Substitutions in a minibinder directed at a Runella DUF2384 domain-containing protein

The surface that the binder covered on its target, a DUF2384 domain-containing protein from Runella, consisted of aromatic and aliphatic side chains presented by helices, together with several basic residues, neighbouring loops and the C-terminal tail. Nothing described here rests on a binding measurement, and every structure and effect was predicted.

Target sequence: MLLTFDDPFLLIEKTREGLTKDDADALAEVYGLTDREMARILNLSERTYHRYKEEARLDVSASDRLLQLKKLLQYGEEVFEDREKFKRWMRRHLRTMYGEAPLALLNTMTGMKIVETALGRIEHSVYI

Starting sequence of the 64-residue minibinder: MKNLNGFSPEQTREVGREMLTKMLKGVTSPLEAEVLTEIFWYKYFSDNPEALEILLEVAEEIRQ

Predicted complex (target, then binder):
């Protein structure tokens, strides 16, 4: 119920498990995600996402998704060696997804795994 | 690291067949194949839009 709860046990659990709204906003700014896109990736309605205050801890599910997203986006930037190319690729329309972009794959953990696996195959392949 | 933007269509098909055959080994999902092929294109051919269609064709041929 109360956002600022001073139960030490609950506070310790929240600190250990939670990323914050600020963490989500920072990642979105770096990779050019809109609030709607970030909310969808975190499995939140846009309205719920907007209600979080800056330092508020995201719930456990959203925090976990945000952590996995951060790792994947950083990996994608590393493999592409160009943040802007990676950002453009995330918005290309894929034939196999009926015109949806790779960004839509990030809405599920299965889709994130597909992208991660593809990045790994590219990373370990070198044309001479 | 370099790019292959200067490759002709024939050179693109040749390198695409060589590299995508290795990279698509064991890939059965059309979605995963498309994702992988597009990332390959962005990495090596990003300034050669014609190359993407060629690479997608090659990827499809490999999977048949």
């Amino acid at each position: 119920m109360l956002l600022t709860f001073d139960d030490p046990f609950l506070l310790i659990e929240k600190t250990r498990e939670g990323l914050t709204k600020d963490d989500a906003d920072a990642l979105a700014e770096v990779y050019g995600l809109t609030d709607r896109e970030m909310a969808r990736i975190l499995n939140l309605s846009e309205r719920t996402y907007h209600r979080y205050k800056e330092e508020a801890r995201l719930d456990v599910s959203a925090s976990d998704r945000l952590l996995q997203l951060k790792k994947l986006l950083q990996y994608g930037e590393e493999v592409f060696e160009d943040r802007e190319k990676f950002k453009r690729w995330m918005r290309r329309h894929l034939r196999t997804m009926y015109g949806e972009a790779p960004l839509a794959l990030l809405n599920t953990m299965t889709g994130m795994k597909i992208v991660e696996t593809a990045l790994g195959r590219i990373e370990h392949s070198v044309y001479i | 690291m370099k790019n292959l933007n200067g490759f002709s269509p024939e050179q693109t098909r040749e390198v695409g067949r060589e590299m995508l055959t290795k990279m698509l080994k064991g890939v059965t999902s059309p979605l995963e194949a498309e994702v992988l092929t597009e990332i390959f294109w962005y990495k090596y051919f990003s300034d050669n839009p014609e190359a993407l269609e060629i690479l997608l064709e090659v990827a499809e041929e490999i999977r048949q």

In the starting model, the binder's second helix lay across target residues F80, W89, A118, L119 and I122, passed K85, R88 and R92, and reached the target loop running from L94 to M97. The binder's first helix and adjoining loops met target R121, I122, S125 and Y127. Each mutant was made from the best design so far and compared with it.

(1) Carrying I39Q, the binder was predicted to be severely impaired in binding relative to the starting design. I39, in the second helix, had nestled among target F80, W89, A118, L119 and I122, whereas the mutant could not be placed reliably on the target. Its contacts were therefore unknown, but a polar amide probably suited this hydrophobic pocket poorly, since burial would strip it of water without supplying good hydrogen-bond partners. Isoleucine was retained.

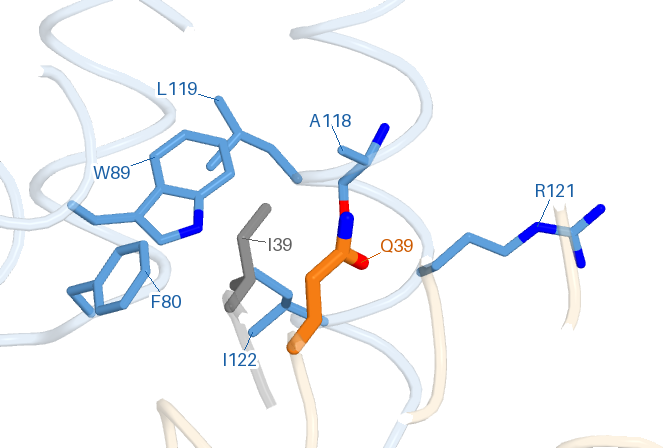
I39Q with target F80, W89, A118, L119, R121 and I122, showing the old side chain in gray, the new one in orange and target residues in blue. These views use one predicted model apiece and draw its polar contacts as dashes; the discussion ignores those that don't recur across predictions.

(2) The P30Y mutation compromised predicted affinity for the target and was set aside. Both proline and tyrosine at this early position in the second helix only grazed target T96, so the aromatic ring added little. Binder V35 and L56 gained contact with target I114 and R95, respectively, while binder L31 lost target T96. Proline may have helped to set the start of the helix against this loop.

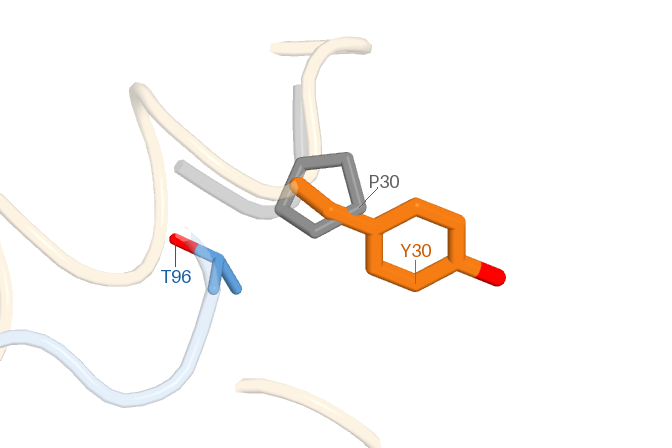
P30Y beside target T96.

(3) The M19L variant's computed affinity for the target was essentially maintained. Methionine, in the first helix, had rested against target S125 and Y127, whereas the shorter leucine merely brushed target V126. The methionine's contacts with the tail thus appeared to contribute little, but with no advantage to leucine, M19 stayed.

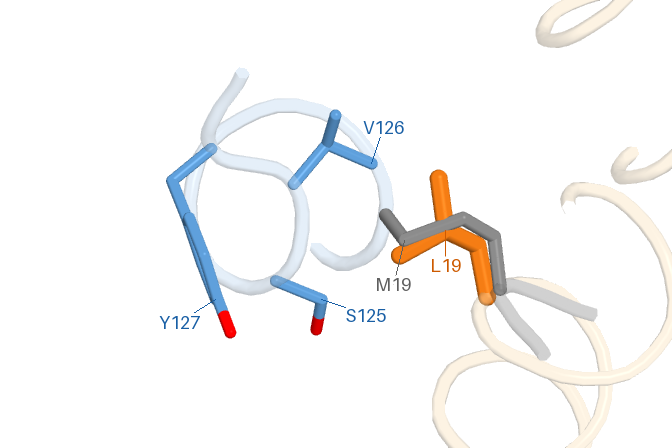
M19L with target S125, V126 and Y127.

(4) F40S left modelled binding to the target about unchanged and was not adopted. The phenylalanine in the second helix had leaned on target I122, which serine scarcely reached. Binder M23 gained side-chain contact with target R121, while binder L4 left target Y127 and binder S46 lost its hydrogen bond to target K85. The ring seemed dispensable, perhaps because binder M23, L36 and I39 also covered target I122.

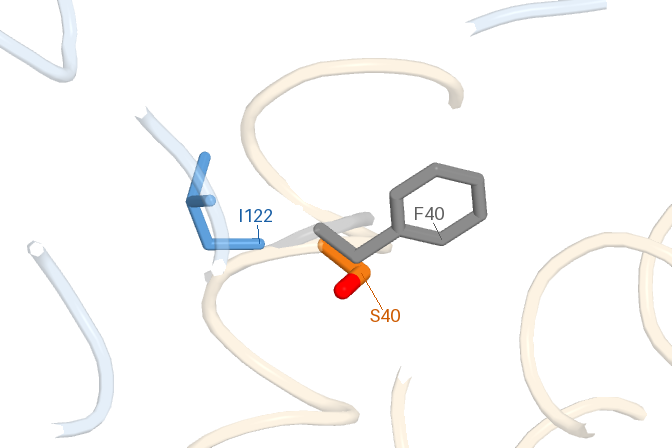
F40S next to target I122.

(5) The L4F variant of the binder was predicted to engage the target about as strongly as the best design so far did. Leucine, in the N-terminal loop, had lain against target Y127, but phenylalanine found no persistent partner. The leucine contact was apparently worth little, and the substitution was not kept.

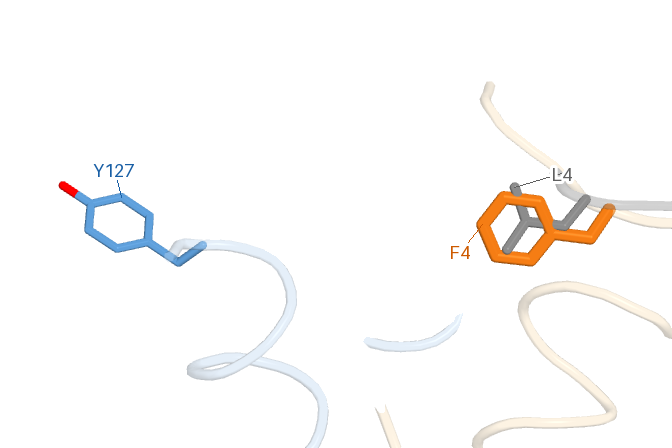
L4F and target Y127.

(6) Carrying L4P, the binder was improved in predicted binding and became the best design so far. Proline met target Y127 as leucine had, so the contacts did not explain the gain. Because proline restricts the backbone, it may have reduced the cost of ordering the N-terminal loop, an effect that neither leucine nor phenylalanine would offer.

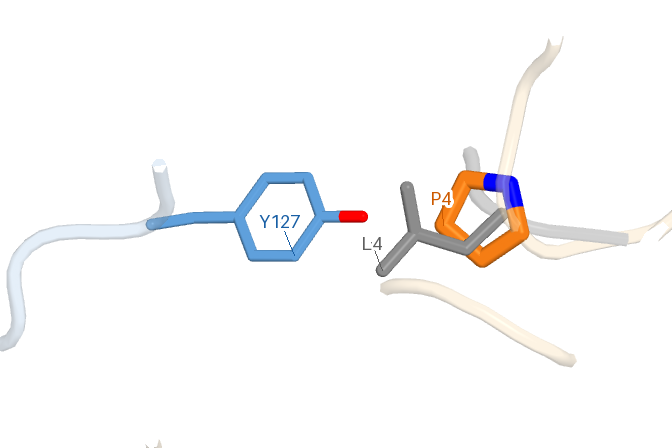
L4P shown with target Y127.

(7) The E34I mutation lowered computed affinity for the target, and glutamate was retained. From the second helix, E34 had fitted against target L94, R95 and T96, hydrogen bonding to the backbone of R95 and T96 and to the T96 side chain. Isoleucine kept only nonpolar contact with T96. Among other shifts, binder L31 and V35 moved onto target I114 and away from target T96 and W89, respectively. The loop's backbone amides and hydroxyl probably needed an acceptor, which a hydrocarbon could not provide.

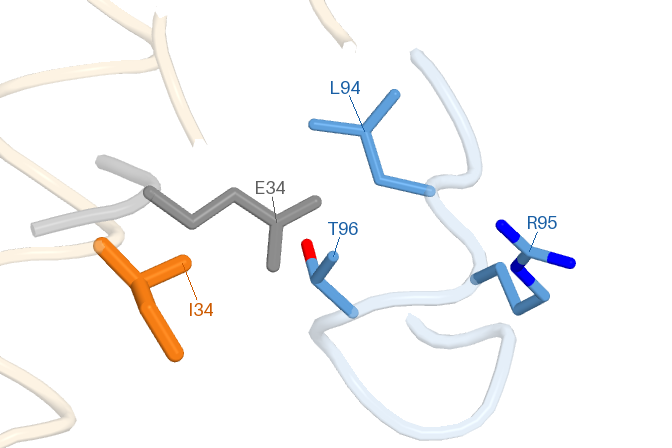
E34I with target L94, R95 and T96.

(8) The F40M variant's predicted affinity for the target stayed roughly level, and the substitution was not carried forward. Like serine, methionine made only glancing contact with target I122. Changes elsewhere ran both ways, including a new salt bridge between binder D47 and target R88 and the loss of the hydrogen bond between binder S46 and target K85. The result again suggested that position 40 did not require an aromatic ring.

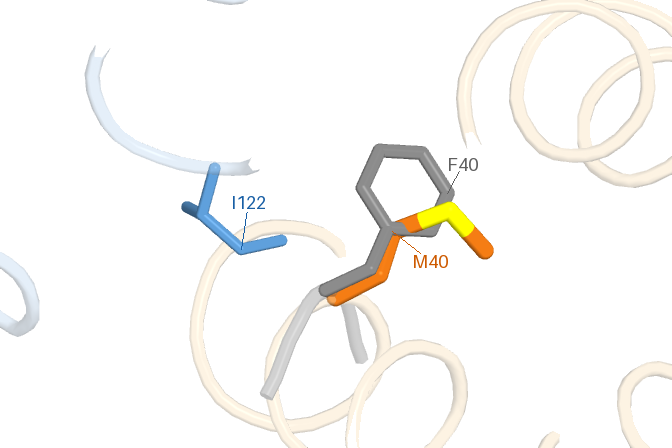
F40M alongside target I122.

(9) Y42E greatly strengthened predicted binding to the target. Tyrosine, in the second helix, had lain among target F80, K85, R88, W89 and R92. Glutamate preserved contact with F80, K85 and W89 while forming salt bridges with R88 and R92. Binder M1 also reached target I128, and binder K43 shifted from target I122 toward F80 and K85. The likeliest explanation was charge complementarity, with the carboxylate pairing with the arginines while the methylene groups still covered the aromatic surface. L4P/Y42E became the best design so far.

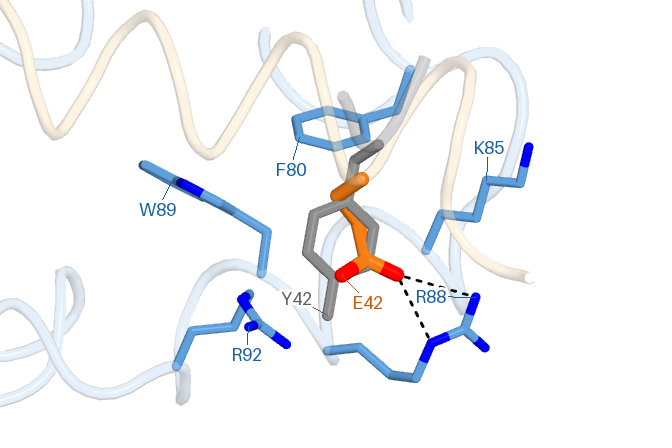
Y42E among target F80, K85, R88, W89 and R92.

(10) In the predictions, the F7I variant engaged the target less strongly than the best design so far did, and it was dropped. F7, in the N-terminal loop, had only skimmed target Y127, and isoleucine made no lasting contact. However, binder P4 and M19 also lost target Y127, and binder M1 lost target I128. The phenylalanine may therefore have acted indirectly, holding this part of the binder in position against the tail.

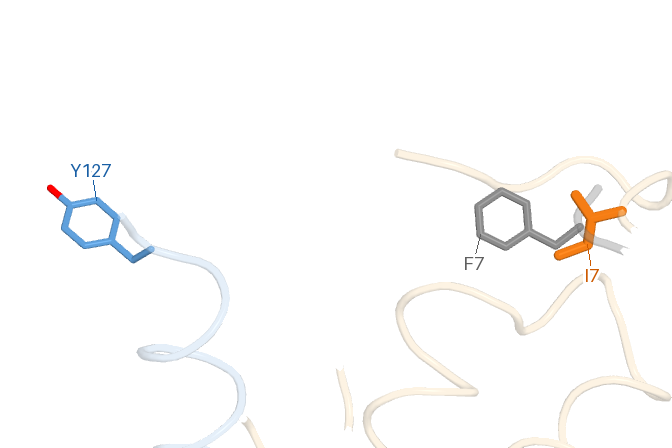
F7I and target Y127.

(11) Carrying M23L, the binder was essentially unchanged in modelled binding, and methionine was kept. This first-helix position retained its backbone hydrogen bond to target R121 and its contact with target I122, while exchanging target S125 for R121 and V126 as packing partners. Binder F40 and Y44 also gained target V126, whereas binder P4 and M19 lost target Y127. Either hydrophobic side chain seemed adequate, with gains and losses along the tail perhaps cancelling.

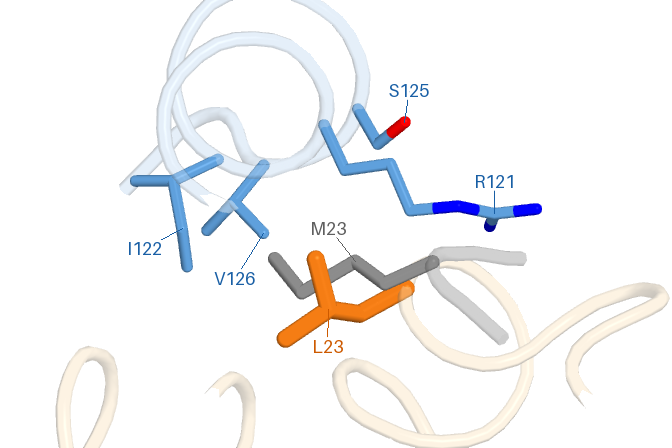
M23L with target R121, I122, S125 and V126.

(12) The F40V mutation compromised computed affinity for the target and was rejected. Valine hardly reached target I122, but the same had been true of the tolerated serine and methionine. Here, although some contacts were gained, the losses included that between binder I39 and target L119 in the hydrophobic pocket. A β-branched residue may have disturbed the helix beside I39, though this mutant was also made from a different parent than the earlier ones.

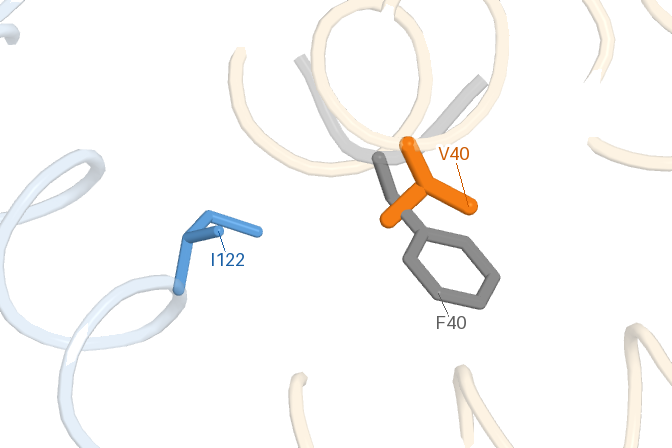
F40V next to target I122.

(13) The M19W variant's predicted affinity for the target decreased, so methionine remained. Tryptophan spread over target S125, V126 and Y127, where methionine had touched only Y127. At the same time, binder E32, I39 and F40 lost their respective contacts with target I114, L119 and I122, although E32 gained a salt bridge with target R121. Since the smaller leucine had been tolerated, the bulky indole may have gained tail contact at the cost of unseating the second helix.

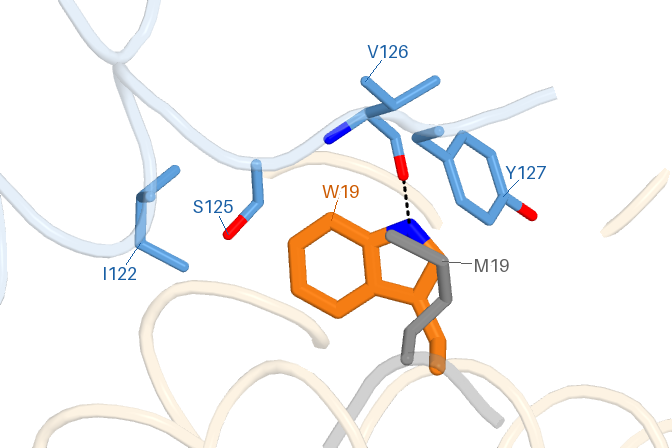
M19W with target I122, S125, V126 and Y127.

(14) E42G sharply weakened modelled binding to the target and was discarded. Glycine gave up the salt bridges with target R88 and R92 and the contact with target W89, remaining only marginally in reach of F80 and K85. The loss probably reflected both charge pairing and surface coverage, and glycine's flexibility may also have destabilized the second helix.

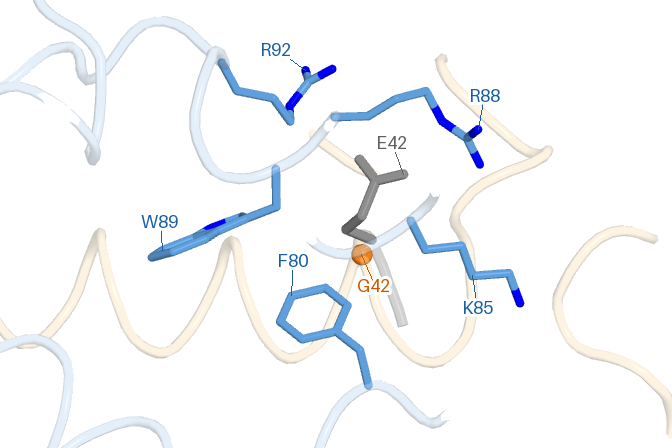
E42G among target F80, K85, R88, W89 and R92.

(15) The K43R variant was computed to engage the target less strongly than the best design so far did, and lysine was retained. Late in the second helix, arginine preserved lysine's interactions with the target V79 backbone, F80 and K85, and added packing and a salt bridge with target E81. The only contact lost was between binder E38 and target L94. The contacts gave no clear reason for the decline, and an added salt bridge was evidently no guarantee of improvement.

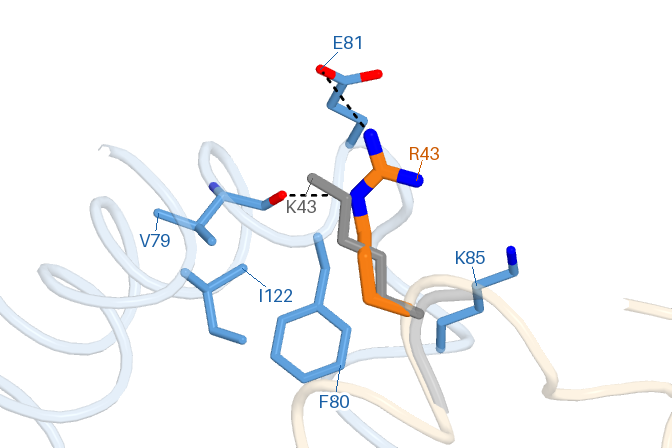
K43R with target V79, F80, E81, K85 and I122.

(16) Carrying E38T, the binder showed improved predicted binding, and L4P/E38T/Y42E became the best design so far. Glutamate, in the second helix, had formed a salt bridge with target R92 and touched target L94. Threonine instead lay against R92 and hydrogen bonded to target W89, as E38 had done in some earlier models. With binder E42 already paired to R92, a small neutral residue may have restored that bond while easing repulsion between carboxylates one helical turn apart.

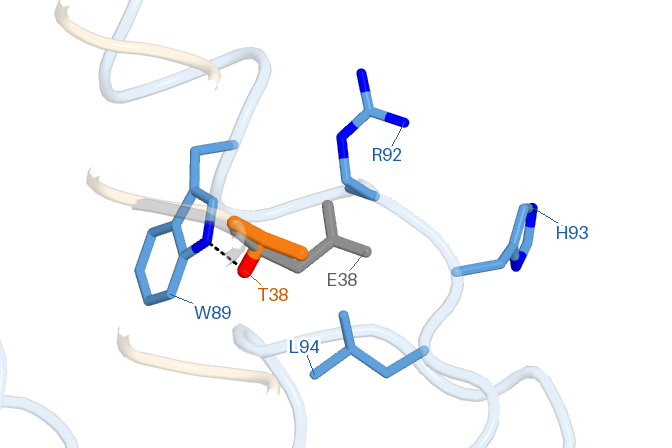
E38T with target W89, R92, H93 and L94.

(17) The E42V mutation reduced predicted affinity for the target, and glutamate was kept. Valine still covered target F80, K85 and W89 but could not form the salt bridges with target R88 and R92. Binder D47 paired with R88 instead, while binder T38 and K43 lost contact with target R92 and F80, respectively. Taken with tyrosine and glycine, valine suggested that filling this site was useful but did not replace the negative charge.

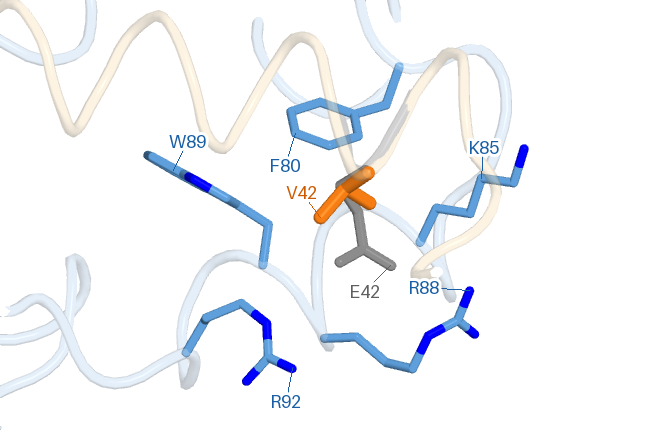
E42V among target F80, K85, R88, W89 and R92.

The best design overall was L4P/E38T/Y42E, which had a confidently modelled interface and was predicted to bind far more strongly than the starting design.

Final sequence: MKNPNGFSPEQTREVGREMLTKMLKGVTSPLEAEVLTTIFWEKYFSDNPEALEILLEVAEEIRQ

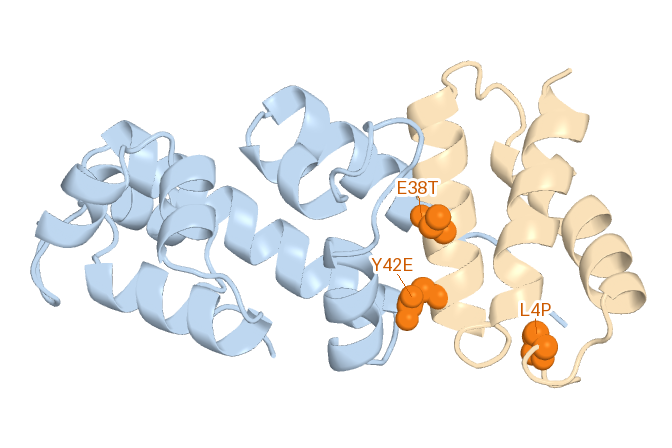
The final complex, with the target in pale blue, the binder in pale orange and the side chains that differ from the start as orange spheres.

For this target, the predictions favored an interface carried by the binder's second helix. They called for a hydrophobic side chain, here isoleucine, at position 39 in the pocket around target F80, W89 and L119, and for glutamate at position 34 to accept hydrogen bonds from target R95 and T96. Position 42 was best served by a glutamate that reached target R88 and R92. Alongside it, threonine was preferred to glutamate at position 38, and lysine to arginine at position 43.

Near the target's tail, the predictions favored binder P4 and F7, possibly for their effect on loop shape. Binder positions 19 and 23 accepted methionine or leucine, and position 40 tolerated serine or methionine in place of phenylalanine. The models argued against a polar amide at binder position 39, loss of the carboxylate at 34 or 42, tyrosine in place of proline at 30, and substitutions such as M19W and F40V that appeared to loosen the second helix's fit in the hydrophobic pocket.